Biochemist: The target is methylglyoxal synthase from an Anaerolineae bacterium.

Target sequence: MESRKKRIALVADEQRMPELLDWAKFNRDLLAEYEIYTIGSAVSLLTQELEINIVPVRHKVDDQKLQQSESDIDFLVVFVEASRTPFEDPDVKALLDNATFRNVPIAGNRRAADHMFPSCLALSE

Starting minibinder: SLYDYSNTIRVEVPLDDPDDPNEPITVYMYRRPGESEDEIRARARALLKKYFASLADRPFRVYYLN

In silico complex, binder last:
Amino acid sequence: MESRKKRIALVADEQRMPELLDWAKFNRDLLAEYEIYTIGSAVSLLTQELEINIVPVRHKVDDQKLQQSESDIDFLVVFVEASRTPFEDPDVKALLDNATFRNVPIAGNRRAADHMFPSCLALSE
Amino acid sequence: SLYDYSNTIRVEVPLDDPDDPNEPITVYMYRRPGESEDEIRARARALLKKYFASLADRPFRVYYLN
Repeated sequence: MESRKKRIALVADEQRMPELLDWAKFNRDLLAEYEIYTIGSAVSLLTQELEINIVPVRHKVDDQKLQQSESDIDFLVVFVEASRTPFEDPDVKALLDNATFRNVPIAGNRRAADHMFPSCLALSE
Repeated sequence: SLYDYSNTIRVEVPLDDPDDPNEPITVYMYRRPGESEDEIRARARALLKKYFASLADRPFRVYYLN
């Protein structure tokens, strides 16, 4: 029996968003195997640019339930400036903190994402 | 701010090509309370081995995000 599709979250700050989009466009065949998530403010941009279905990571205003993840993310790709934490966007910080606490593998730049998904390296060489 | 604690560690794996200095491979992981530096480095190596191909055999740097 097949398990559910794996879930990947794609997030970037403003300066790194072009690199995230370029990586995602290059890897469209890989991403087709995943349910694609992002923070709510990025859903429209990623949907338009990648022409795929993007699901927002949910942040509910429910005091007791919000502490549990509504999104079981399996892989996180977070492209942020190396000298900054994702602290400046509370949604990005919350996602990163939750993912690290749950030991979700997190690729912090394009090079890391290429090694996390080695089929990209094999194809592009 | 209330959320200003450093529970996130950045792990940087430099590429071994001094003639083509690429951006290092950047990975994040959680800092557990009471972990020694040796324990943190062991977890970083295990994470790299499990999810980032054979990068665990490479030198890496650890940065605490405070």

All structures here are predicted, and the verdicts on binding are computed from their interfaces rather than measured.

What happens when the binder takes D4S, T8K, Y51R and L55G together?

Structural biologist: That mutant is a far poorer predicted binder, with no reliable placement on the target. Originally, helix residue Y51 rests on target P105, loop residue L55 meets target H115, T8 grazes target L96, and D4 has no steady partner. Glycine removes a hydrophobic side chain, which may hurt, but no mutation is isolated.

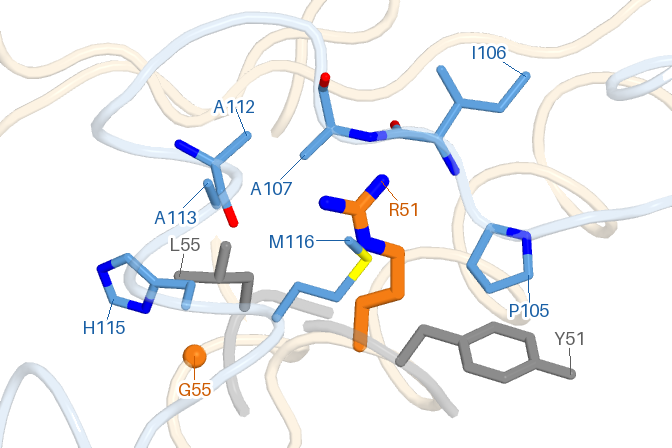
Y51R and L55G, overlaid on the earlier pose near target P105 and H115, with old side chains gray, new ones orange and target residues blue. These views use one predicted model apiece and draw its polar contacts as dashes; some don't hold up in repeat predictions, and the text doesn't count them.

Biochemist: What about I25V, in the binder's second strand?

Structural biologist: It is a far better predicted binder and becomes the template, the design that subsequent mutants build on. Valine touches target R111, A112 and H115, just as isoleucine does. Binder D20 gains contact with R111, while E23 loses a salt bridge to target R16 and F52 leaves target A107. The smaller side chain may seat the strand more comfortably, though these contacts hardly explain so large a gain.

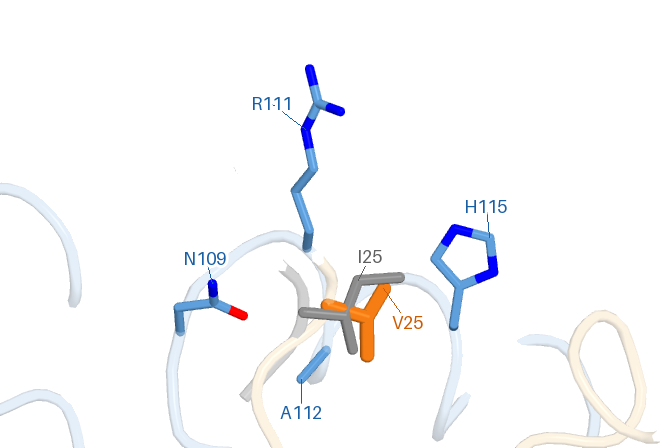
I25V beside target R111, A112 and H115.

Biochemist: And Y5Q, T8D, Y28F and L55G?

Structural biologist: This is a much poorer predicted binder, without a credible docked structure. In the template, Y5 has no steady contact, T8 lies against target F87, and Y28 meets target I106 and G108, with a backbone hydrogen bond to I106. Phenylalanine could keep that bond, so a charge beside F87 or the repeated L55G seems more suspect.

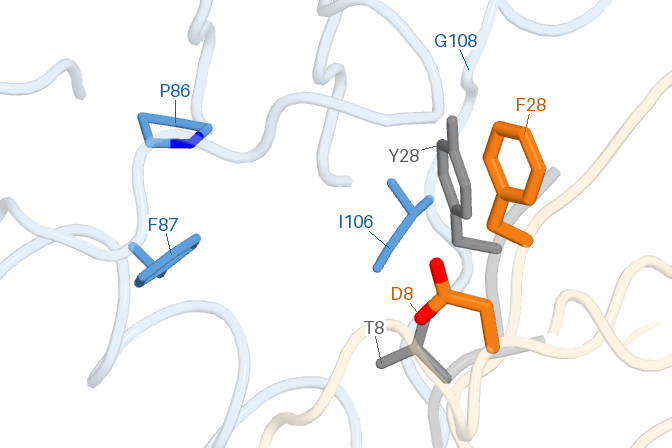
Y28F and T8D with target F87, I106 and G108.

Biochemist: How does Y51D fare alone?

Structural biologist: It is a comparable predicted binder, and the template stays. Tyrosine touches target F75 and P105; aspartate keeps only P105, while binder F52 regains target A107. The ring appears dispensable.

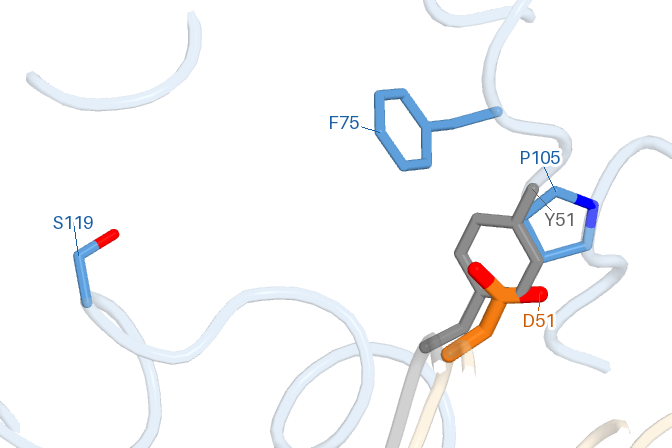
Y51D near target F75 and P105.

Biochemist: What does L15M do in the binder's loop?

Structural biologist: Predicted binding is essentially unchanged, so we keep leucine. Both hydrophobic side chains lean against target R111.

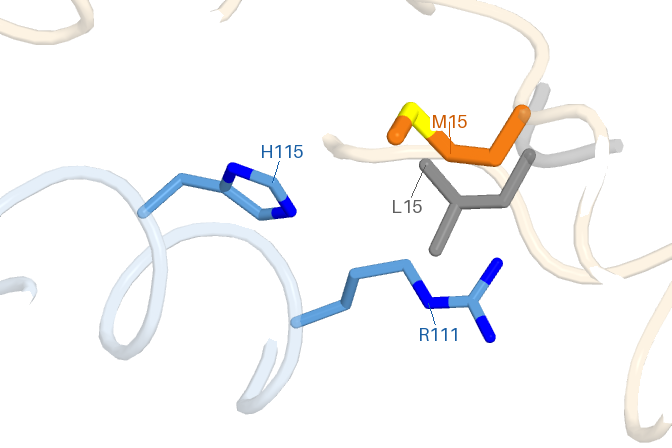
L15M near target R111 and H115.

Biochemist: Suppose we combine Y5E, E23S, V27D and L55T.

Structural biologist: We get a far poorer predicted binder with no dependable binding position. In the template, E23 hydrogen-bonds through its backbone to target R111 but sits near the like-charged target E19, and V27 skims target I106, G108 and A112. Aspartate at 27 could bury a charge, and threonine may cover target H115 less well than L55, but the effects cannot be separated.

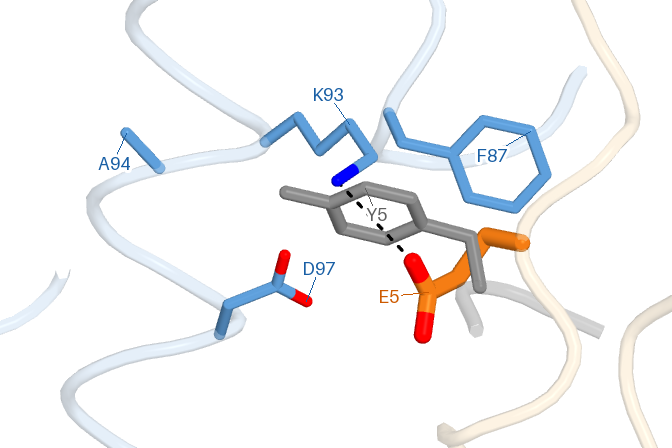
Y5E near target F87, K93 and D97.

Biochemist: What about Y51H?

Structural biologist: It is neither a better nor a poorer predicted binder, and is not kept. Like aspartate, histidine holds target P105 and lets go of F75.

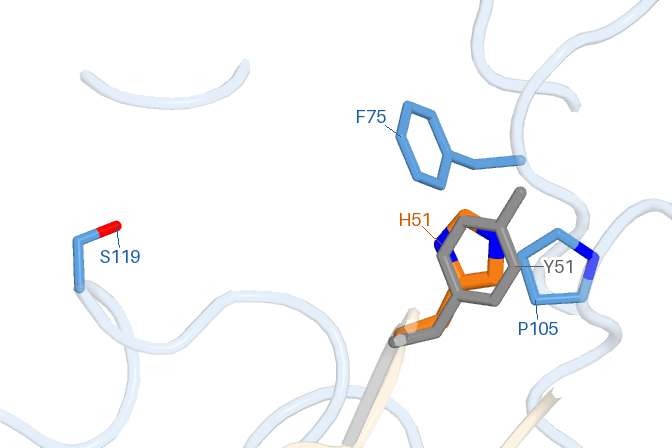
Y51H beside target F75 and P105.

Biochemist: And S1A, Y3P, V25N and R43K together?

Structural biologist: That is a poorer predicted binder. The pose shifts, N25 keeps target R111 and A112 but misses H115, and binder D20 leaves R111. P3 newly reaches target K93, K43 loses arginine's faint contact with target N103, and position 1 stays free. A polar amide may suit the snug site at 25 badly, though it is not tested alone.

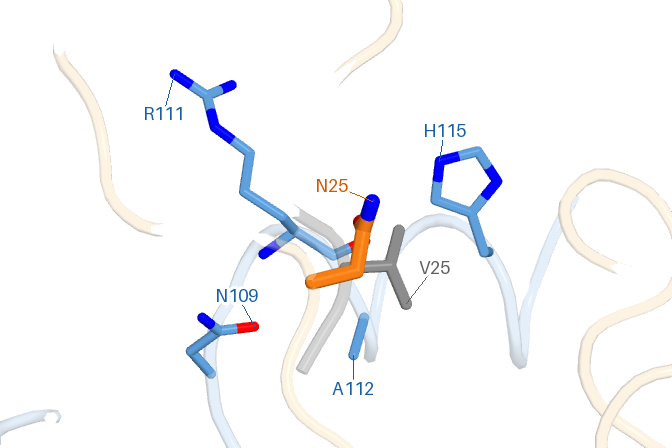
V25N with target R111, A112 and H115.

Biochemist: What does L65F do, near the binder's C-terminus?

Structural biologist: The mutant is an equivalent predicted binder, so the template stands. Leucine only brushes target P86, whereas phenylalanine settles against target A82 and S83, to no evident benefit.

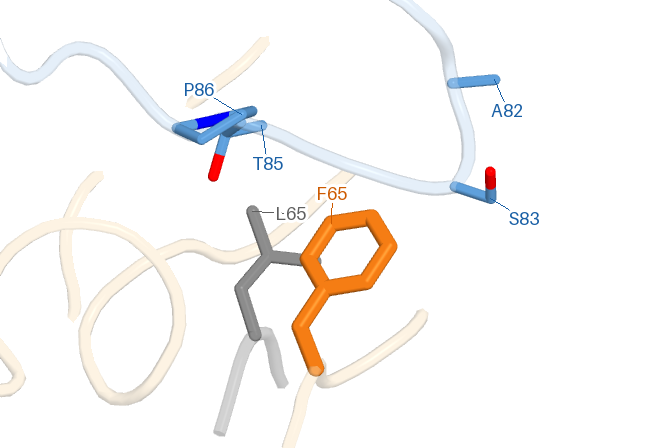
L65F near target A82, S83 and P86.

Biochemist: And L55K by itself?

Structural biologist: A far poorer predicted binder results. Lysine still touches target H115, but binder V25 no longer does. I infer that this spot favors a hydrophobic side chain over a charged one, which also fits the poor mutants carrying glycine or threonine here.

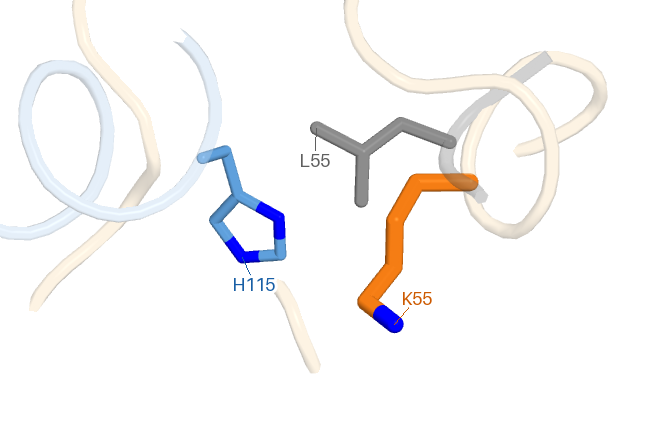
L55K at target H115, with the old binder overlaid on the new pose.

Biochemist: How about L15F, E23V, P24M and R43Y?

Structural biologist: This too is a much poorer predicted binder. F15 reaches target H115 as well as R111, Y43 hydrogen-bonds to target N103, and M24 retains the backbone bond to target N109. However, the pose moves, V23 touches R111 without the former backbone bond, binder D20 loses its salt bridge to R111, and V25 leaves H115. Reshaping the loop may cost more than the new contacts repay.

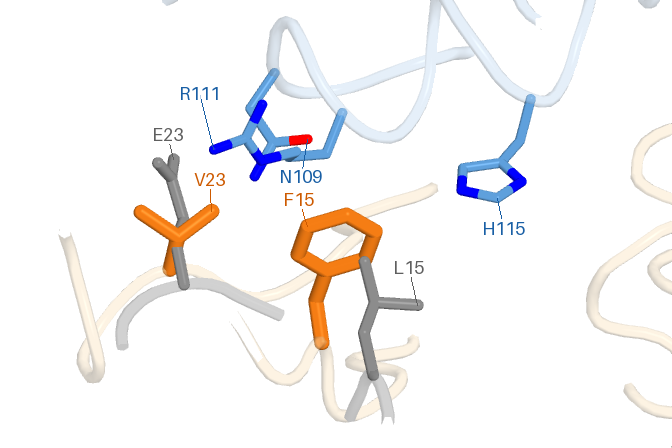
L15F and E23V around target N109, R111 and H115.

Biochemist: What comes of L15M, T26I, Y51N and A53P?

Structural biologist: They give a similar predicted binder, and none is carried forward. On the second strand, I26 loses threonine's side-chain hydrogen bond to target N109 but preserves the backbone bonds to G108 and N109, suggesting that the backbone matters more. M15 still meets target R111, N51 keeps target P105, and P53 just reaches target H115.

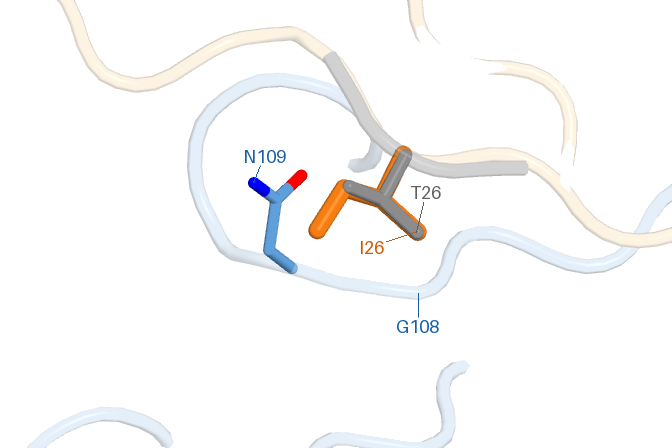
T26I against target G108 and N109.

Biochemist: And T8I, D20Y, V27T and Y30R?

Structural biologist: That mutant is a better predicted binder and becomes the template. Where Y30 touches target T100, R30 also reaches F101 and forms a salt bridge and a hydrogen bond with D97. T27 turns a glancing contact into a hydrogen bond to the target's I106 backbone, and position 8 moves from target F87 to L96, a natural partner for isoleucine. Y20 gives up the salt bridge to target R111. As the pose shifts, binder Y28 gains L96 but loses its backbone bond to I106, and L65 gains F87. The credit belongs to the set.

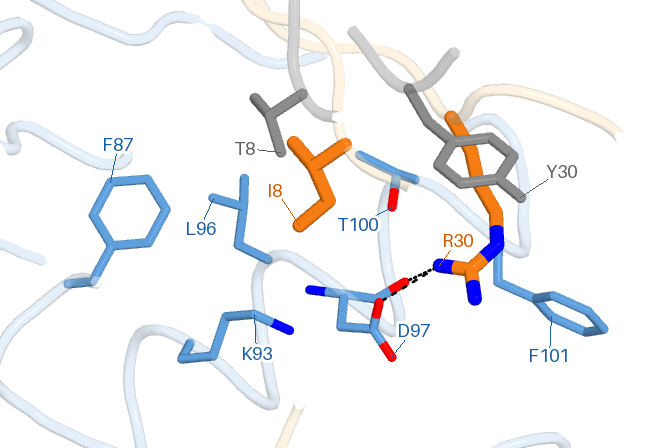
Y30R and T8I with target L96, D97, T100 and F101.

Biochemist: What does R30Q do to that template?

Structural biologist: It is about as good a predicted binder, and arginine stays. Glutamine keeps target T100 and F101 but drops the bonds to D97, so that salt bridge seems unnecessary.

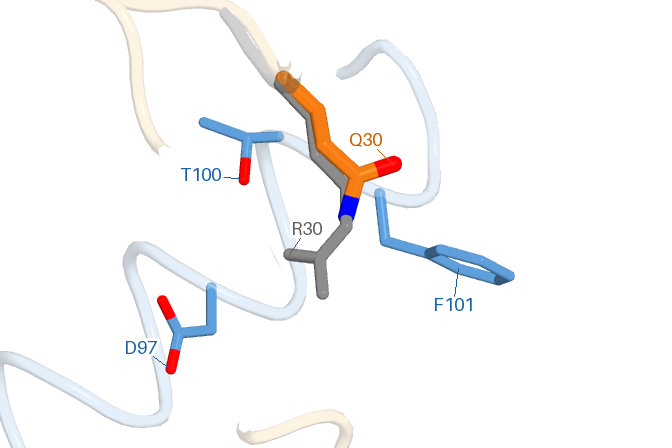
R30Q beside target D97, T100 and F101.

Biochemist: What about I8V, E23K, T27P and M29F?

Structural biologist: The result is a far poorer predicted binder that finds no convincing pose. In the template, I8 meets target L96 and M29 grazes target T100. Lysine would turn E23's salt bridge with target R111 into repulsion, while proline removes T27's hydrogen-bond donors and could distort the strand. Either is a plausible cause.

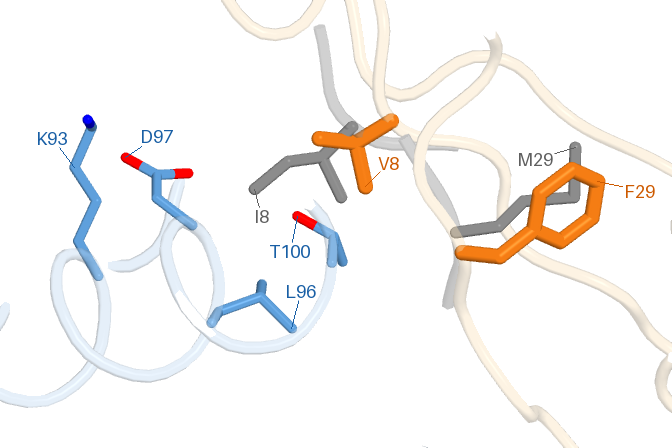
I8V and M29F near target L96 and T100.

Biochemist: And Y5H, L15I, R32E and N66T?

Structural biologist: This is a comparable predicted binder, leaving the template in place. H5 loses tyrosine's contacts with target F87 and K93, while I15 sits more firmly against target R111. E32 drops a faint contact with target N103, and position 66 remains unengaged. These outlying sites look tolerant.

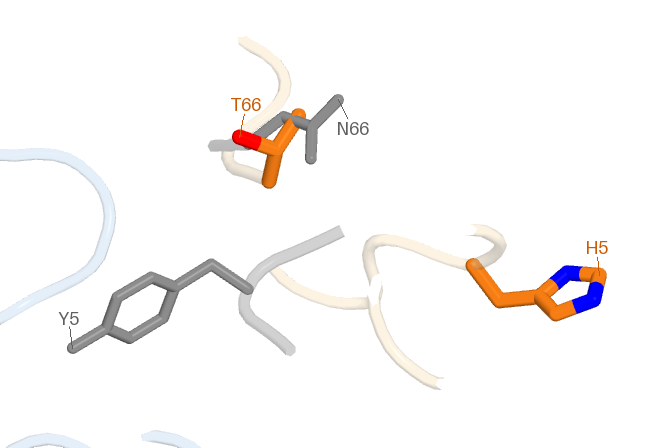
Y5H and N66T, with the old binder overlaid on the new pose and no target residue near enough to draw.

Biochemist: How does L15D fare?

Structural biologist: It is no better or poorer as a predicted binder, so leucine remains. Aspartate replaces light contacts with target R111 and H115 by a salt bridge to R111. Binder E23 already pairs with that arginine, so another acid may add little.

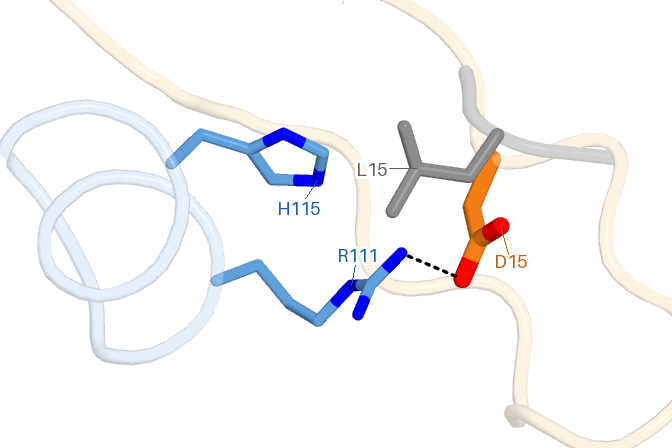
L15D near target R111 and H115.

Biochemist: And V25A?

Structural biologist: Again we have a similar predicted binder, and valine stays. Alanine keeps target R111 and A112 but not H115, which binder S54 now hydrogen-bonds. A small nonpolar residue appears sufficient, and its reach to H115 optional.

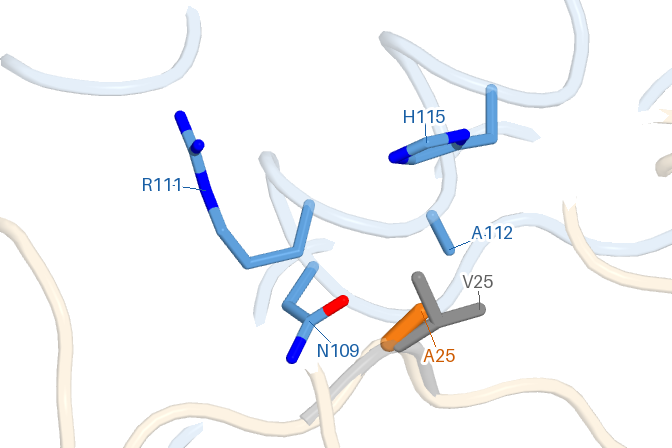
V25A with target R111, A112 and H115.

Biochemist: Which design is best overall?

Structural biologist: The one carrying I25V plus T8I, D20Y, V27T and Y30R. It is a far better predicted binder than the start, with a confidently modelled interface.

Final sequence: SLYDYSNIIRVEVPLDDPDYPNEPVTTYMRRRPGESEDEIRARARALLKKYFASLADRPFRVYYLN

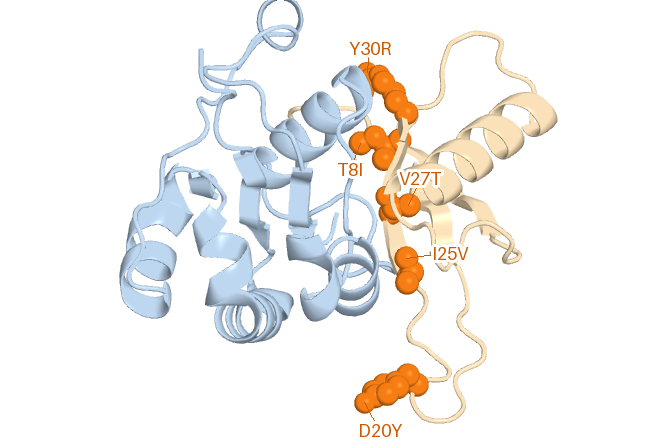
The final complex, with the target pale blue, the binder pale orange and side chains that differ from the start as orange spheres.

Biochemist: So what does this target want from a binder?

Structural biologist: The predictions favor a strand laid along target I106 to N109, hydrogen-bonded through the backbone of binder positions 24 and 26 and through T27. Position 25 suits a small nonpolar side chain, valine or alanine, against target R111 and A112. Binder F52 and L55 provide hydrophobic cover around target H115, with the clearest evidence for leucine at 55. Nearby, I8 and Y28 meet target L96, arginine or glutamine at 30 lies along T100 and F101, and E23 pairs with R111.

Positions 15, 51 and 65 tolerate the single mutations tried, and their extra contacts bring no predicted gain. The predictions argue against lysine at 55 and the bulkier isoleucine at 25. On the weaker evidence of combined mutations, they also disfavor glycine or threonine at 55, charge at 8, asparagine at 25, aspartate or proline at 27, and replacing E23.